Scientist: A tryptophan on a helix stands out in this site on a polyketide cyclase from Devosiaceae. The binder is a nanobody, numbered sequentially rather than by an antibody scheme.

The target is: MFPSRTISLVIERPCAEVYAFLADPRTLAQWTEGLLHEPLIALDTWTWTTAHDGQPVVIHFTPPNQHGVLDIRLDLVDLIERHYRVRVFTNGTATELCCTVLQSAGEDDAHFASECEWLRTDLKLLKTFLEARSV

The starting nanobody is: EVQLVESGGGVVQPGGSLRLSCAASGFTLSDYNLYWYRQAAGIERELIASILVSGYKIFVKSVKGRFTISRDNSENTMYLQMNSLRAEDTGLYYCATDEPNKGKLTEPDHWGQGTLVTVSS

In silico complex, binder last:
Amino acid sequence: MFPSRTISLVIERPCAEVYAFLADPRTLAQWTEGLLHEPLIALDTWTWTTAHDGQPVVIHFTPPNQHGVLDIRLDLVDLIERHYRVRVFTNGTATELCCTVLQSAGEDDAHFASECEWLRTDLKLLKTFLEARSV
Amino acid sequence: EVQLVESGGGVVQPGGSLRLSCAASGFTLSDYNLYWYRQAAGIERELIASILVSGYKIFVKSVKGRFTISRDNSENTMYLQMNSLRAEDTGLYYCATDEPNKGKLTEPDHWGQGTLVTVSS
């Protein structure tokens, strides 16, 4: 059994708007500062690549669906796989977003804790970005 | 009484530097994730820099490489060193804190009152 962390937040925007933004792979770089440092390059519609600290990263996006599923999987070459299990759903006039991550095999506790706090910061950026948009 | 007090704001020319301070009282800064936000006129506050409990530092792209963040635990104070300032850096700068490991993201636990930075020639 691997340790897990779930982080949730409310985004004061309609769920359809939040889902549409997050389902587009091209928007990932607009709101993430802890995850991506290099341009995103498409390998196919839902599989993209970039670099992290000089290492290639393959990013697998979830195709559009009617279940609010927005999972993102990062594959680092011969290193840590990170799987962001993301769900969005309506909460009144707003959106509830939940993200669960599991500590990877061979990842130490301090690294996992730091990655979780980076995720929290990226989700704060997402909330700020989406709520500041004129709609 | 929990307080965060920002200082060090002022008027500076483009390309100049400023150092902001965020002094905490009533709690220990080293127990929290620490954030700098800025607010330009007519815009919501935006997160621009953070220093996590672990010591990791995260910056938005618009300030990365120009701003640095640090924490002095003995003075219970966080700093934002702003270099190569631009007109678009003008705004109110707030420090904020948030407990690590919270499952539900809410507003930061503590906010300062803000310090004004004006970049103009």
């Amino acid at each position: 059994m691997f340790p897990s962390r779930t982080i949730s937040l409310v985004i004061e925007r309609p769920c359809a708007e939040v889902y549409a933004f997050l389902a587009d792979p091209r928007t990932l770089a607009q709101w993430t500062e802890g995850l991506l440092h290099e341009p995103l390059i498409a390998l196919d519609t839902w599989t993209w690549t970039t670099a992290h600290d000089g290492q290639p990263v393959v990013i697998h996006f979830t195709p559009p669906n009617q279940h609010g599923v927005l999972d993102i999987r990062l594959d680092l070459v011969d290193l840590i796989e990170r799987h962001y299990r993301v769900r969005v759903f309506t909460n009144g006039t707003a959106t509830e977003l939940c993200c669960t991550v599991l500590q990877s095999a061979g990842e130490d506790d301090a690294h996992f804790a730091s990655e979780c706090e980076w995720l929290r910061t990226d989700l704060k950026l997402l909330k700020t970005f989406l709520e500041a948009r004129s709609v | 009484e929990v307080q965060l007090v920002e200082s060090g704001g002022g008027v500076v020319q483009p390309g100049g530097s400023l150092r902001l301070s965020c002094a905490a009282s009533g709690f220990t800064l080293s127990d929290y994730n620490l954030y700098w936000y800025r607010q330009a006129a007519g815009i919501e506050r935006e997160l621009i820099a953070s220093i996590l409990v672990s010591g990791y530092k995260i910056f938005v792209k618009s300030v990365k490489g120009r701003f640095t963040i640090s924490r002095d635990n003995s003075e219970n104070t966080m700093y934002l060193q702003m270099n190569s300032l631009r007109a678009e850096d003008t705004g109110l700068y707030y420090c904020a804190t948030d407990e690590p490991n919270k499952g539900k993201l809410t507003e930061p636990d503590h906010w300062g009152q803000g310090t004004l930075v004006t970049v103009s020639s």

How do they meet?

Colleague: The nanobody's CDR2 covers that tryptophan, target W118. Its CDR3 pairs with the target strand at S8 and reaches R120 and K124 on the target helix. All structures and outcomes here are computed rather than measured, with each shift in binding reflecting how a model rates the variant's predicted interface.

Scientist: What does D98W do in CDR3?

Colleague: It is predicted to destabilize the complex. Binder D98 forms salt bridges with target R120 and K124, whereas the tryptophan variant cannot be placed reliably. Losing the negative charge and adding bulk may both contribute.

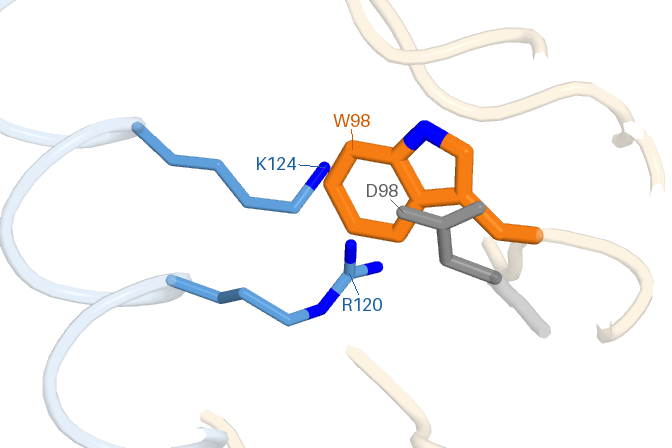
D98W is laid onto the parent's pose, with the old side chain gray, the new one orange, and target R120 and K124 blue. These views use one predicted model apiece and draw its polar contacts as dashes; the text counts only contacts that most of the models share.

Scientist: And T106N, further along that loop?

Colleague: Predicted binding is improved, and this becomes the parent sequence. Threonine only grazes target K124, while asparagine rests against target V10 and hydrogen-bonds to its backbone, probably extending the hold on the strand. Other contacts shift too: binder K64 gains a salt bridge to target E33, while binder D98 and K104 lose theirs to target R120 and E96, respectively.

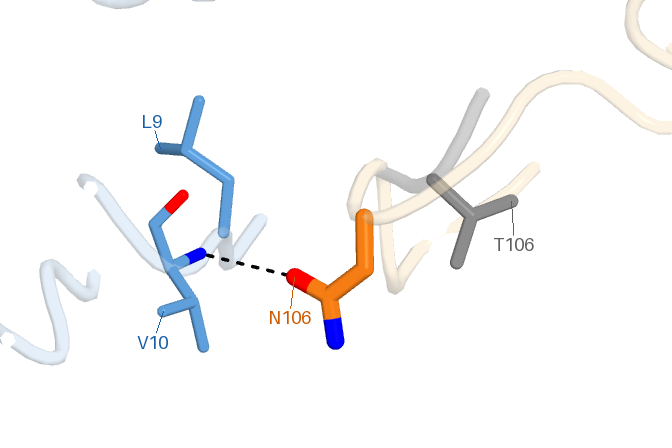
T106N is shown with target L9 and V10.

Scientist: How does G103T, also in CDR3, fare?

Colleague: It is computed to be favorable and is carried forward. Both residues make a backbone-to-backbone hydrogen bond with target S8, so the contacts don't explain the gain. Threonine's preference for an extended backbone might steady the pairing.

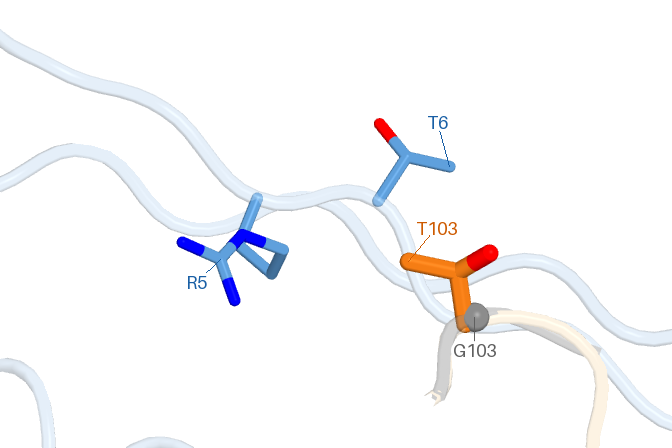
G103T is shown with target R5 and T6.

Scientist: What about S54D in CDR2?

Colleague: This change is predicted to stabilize the complex, and it joins the parent sequence. Serine hydrogen-bonds to target E117, while aspartate bonds to target S114 and W118 instead. A carboxylate plausibly suits their hydroxyl and indole donors. Target E117 meanwhile picks up hydrogen bonds from binder N33 and N101, although backbone bonds from binder L47 and P100 to the helix disappear.

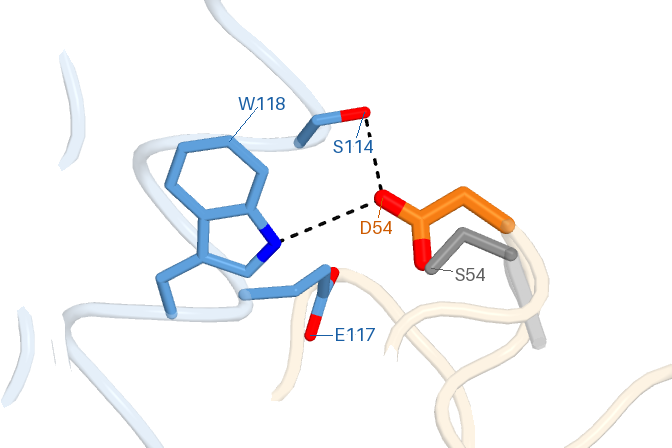
S54D appears beside target S114, E117 and W118.

Scientist: Back in CDR3, what happens with K102R?

Colleague: Predicted binding is sharply reduced. The backbone hydrogen bond to target R120 survives, but the new arginine brings its positive charge close to that same residue, which suggests repulsion. Binder Y37 also loses its hydrogen bond to target K124. Even a change that conserves charge can move it somewhere less suitable.

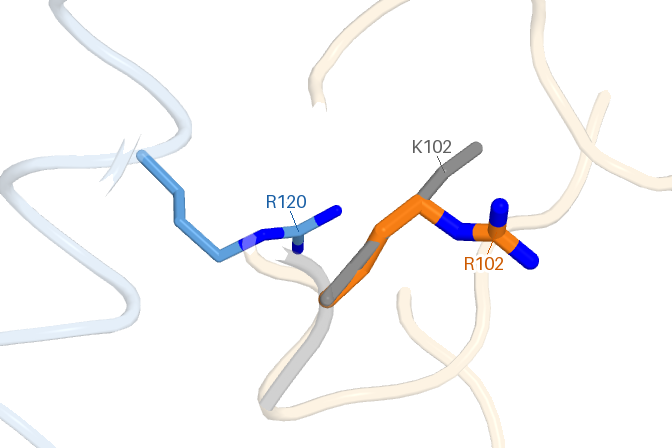
K102R is shown with target R120.

Scientist: Suppose the loop takes N106F?

Colleague: That is computed to be strongly unfavorable. Asparagine lies against target L9 and V10 and bonds to the V10 backbone, while the phenylalanine variant has no dependable docking arrangement. The ring cannot supply that hydrogen bond and may be too large for the strand's edge.

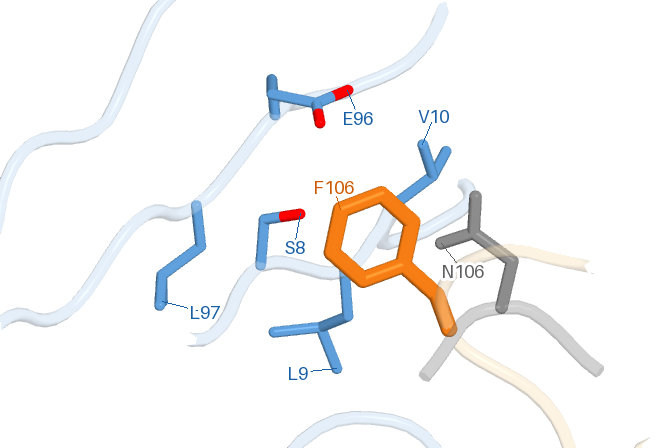
N106F is overlaid on the parent's pose near target S8, L9, V10, E96 and L97.

Scientist: And K104F, nearby in CDR3?

Colleague: Predicted binding is essentially unchanged, so the parent sequence keeps lysine. Either side chain only brushes target S8. Binder N101 gains a hydrogen bond to target R5 and binder Y37 loses its bond to target K124, with no clear net effect.

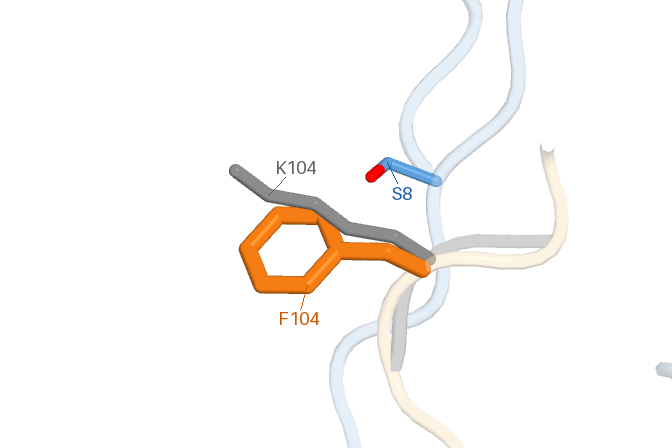
K104F is shown with target S8.

Scientist: What does L105D do next door?

Colleague: It is predicted to destabilize the complex. Leucine nestles among target I7, R120, L123 and K124, between strand and helix. Aspartate keeps the backbone pairing with target S8 and forms salt bridges with R120 and K124, but gives up I7 and L123. The new charge pairs apparently cannot repay the lost nonpolar packing and the cost of stripping water from a carboxylate.

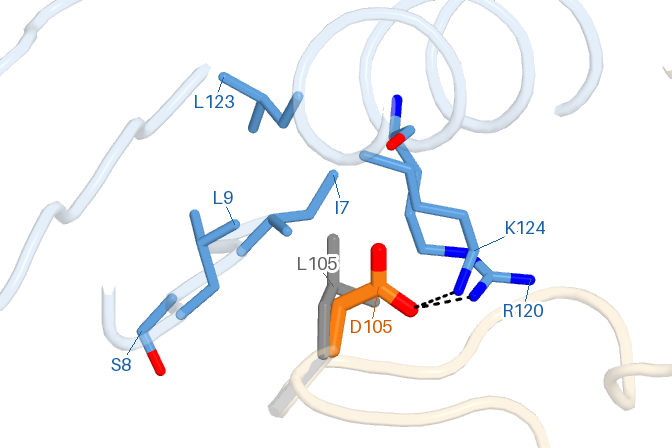
L105D appears among target I7, S8, L9, R120, L123 and K124.

Scientist: How about N106S?

Colleague: Predicted binding is greatly reduced. Serine loses asparagine's contacts with target L9 and V10 and merely skims target K124, much as threonine does. Of the residues tried here, asparagine alone seems to combine the reach and polarity needed to engage the strand's backbone.

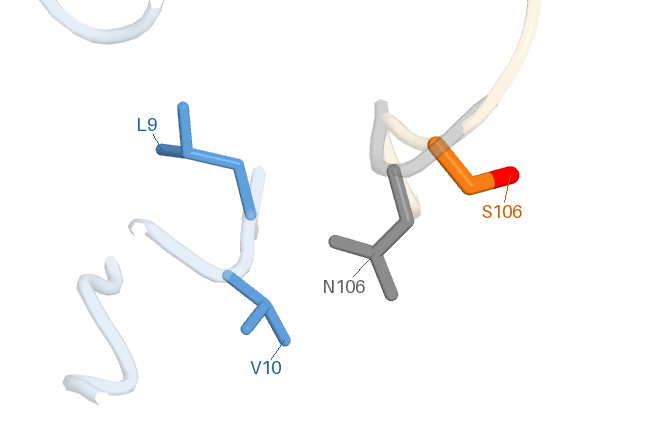
N106S is shown with target L9 and V10.

Scientist: Over in CDR1, what comes of Y35V?

Colleague: The change is computed to be highly unfavorable. Tyrosine leans on target K124, whereas valine, presumably too short, makes no lasting contact with the target. The effect spreads, as binder Y37 lets go of target K124, and binder L52 and D54 lose their contacts with target W118.

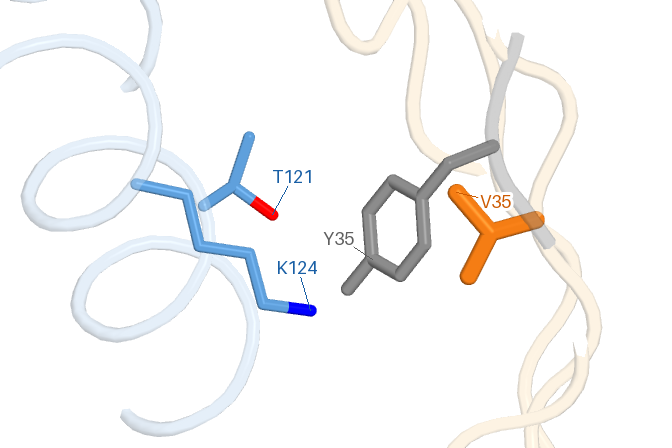
Y35V appears beside target T121 and K124.

Scientist: And T103W in CDR3?

Colleague: It is predicted to destabilize the complex severely. Threonine pairs its backbone with target S8, but with tryptophan the model finds no convincing placement. Since glycine and threonine both allow the pairing, the large indole may crowd the strand.

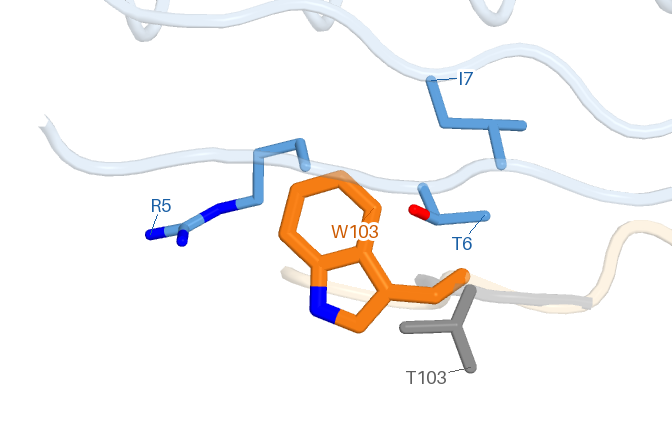
T103W is laid onto the parent's pose beside target R5, T6 and I7.

Scientist: What about K104T?

Colleague: Predicted binding stays about the same, and lysine remains. Threonine, like lysine and phenylalanine, makes only glancing contact with target S8. This side chain seems to contribute little in the parent sequence.

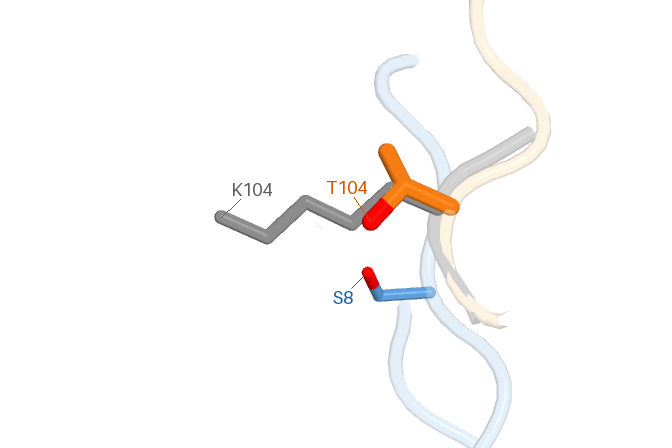
K104T is shown with target S8.

Scientist: How does D98G turn out?

Colleague: It is computed to be very unfavorable. Aspartate's salt bridge to target K124 goes, glycine holds no consistent contact, and the nanobody docks differently. Both a large and a tiny replacement fare poorly, which points to the carboxylate itself, though glycine may also loosen the loop.

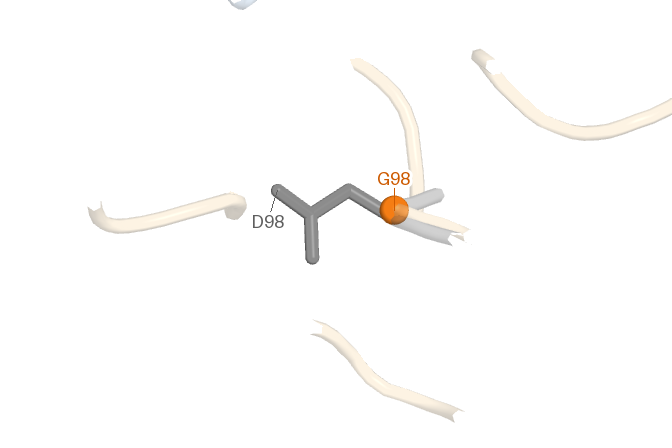
D98G is shown with the old binder laid onto the new pose and no target residue near enough to draw.

Scientist: In CDR2, what is the effect of Y56F?

Colleague: Predicted binding is about level, so the parent sequence retains tyrosine. Both rings sit against target W118, suggesting that the ring provides the contact and the hydroxyl adds little.

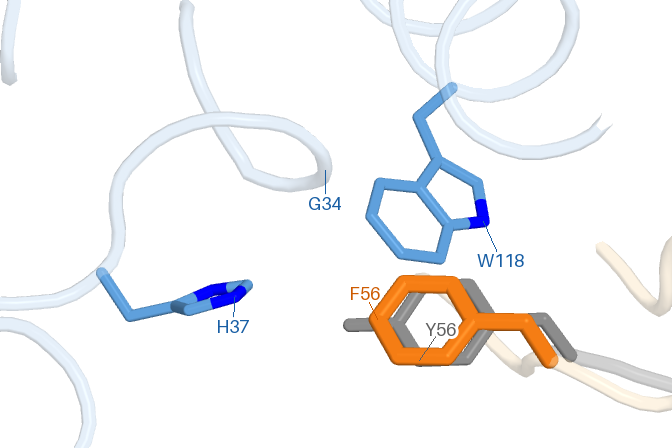
Y56F appears with target G34, H37 and W118.

Scientist: And S50K, in the same loop?

Colleague: Predicted binding is much reduced. Serine scarcely meets target T121, and the lysine variant yields no trustworthy arrangement, so contacts cannot settle the cause. A long, charged side chain may lack room against the helix.

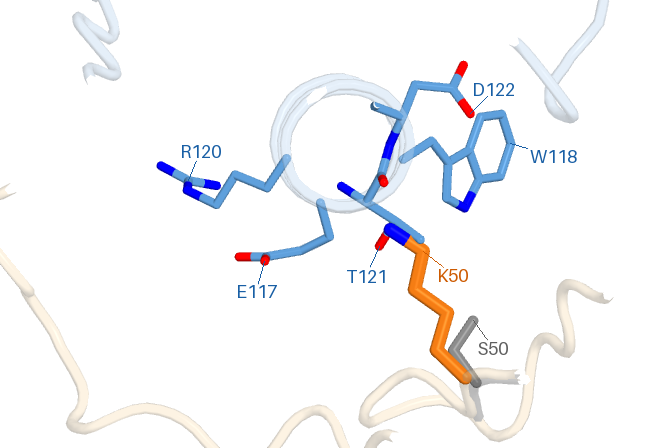
S50K is overlaid on the parent's pose near target E117, W118, R120, T121 and D122.

Scientist: Which sequence ranks highest overall?

Colleague: The variant carrying S54D/G103T/T106N. Its predicted binding is greatly improved over the start, and its interface is modelled with confidence.

Its sequence is: EVQLVESGGGVVQPGGSLRLSCAASGFTLSDYNLYWYRQAAGIERELIASILVDGYKIFVKSVKGRFTISRDNSENTMYLQMNSLRAEDTGLYYCATDEPNKTKLNEPDHWGQGTLVTVSS

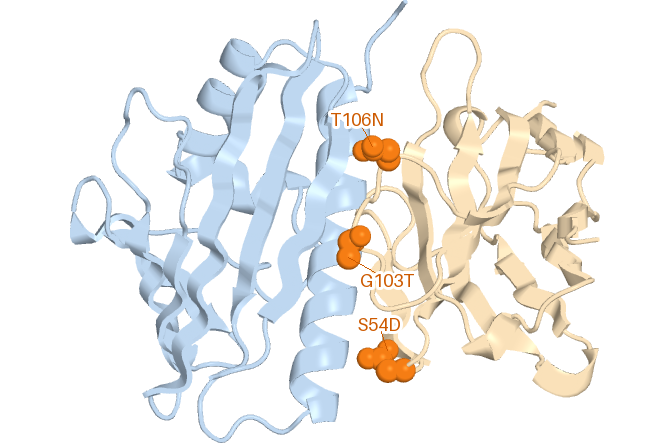
The whole complex shows the target in pale blue and the nanobody in pale orange, with the S54D/G103T/T106N side chains as orange spheres.

Scientist: So what does this target want from a binder?

Colleague: Along the target strand, the predictions favor a CDR3 that pairs backbone to backbone, with threonine at binder position 103, a nonpolar leucine at 105 wedged between strand and helix, and asparagine at 106 reaching the backbone of target V10. On the helix, they favor meeting target K124 with an acid at binder 98 and a tyrosine at 35, and target W118 with aspartate at binder 54 and an aromatic ring at 56. Binder 104 tolerates varied side chains.

The predictions argue against bulky rings at binder 98, 103 or 106, against shrinking 35, 98 or 106, and against trading the packing at 105 for charge. They also disfavor lysine at binder 50, and arginine at binder 102, where its charge approaches target R120.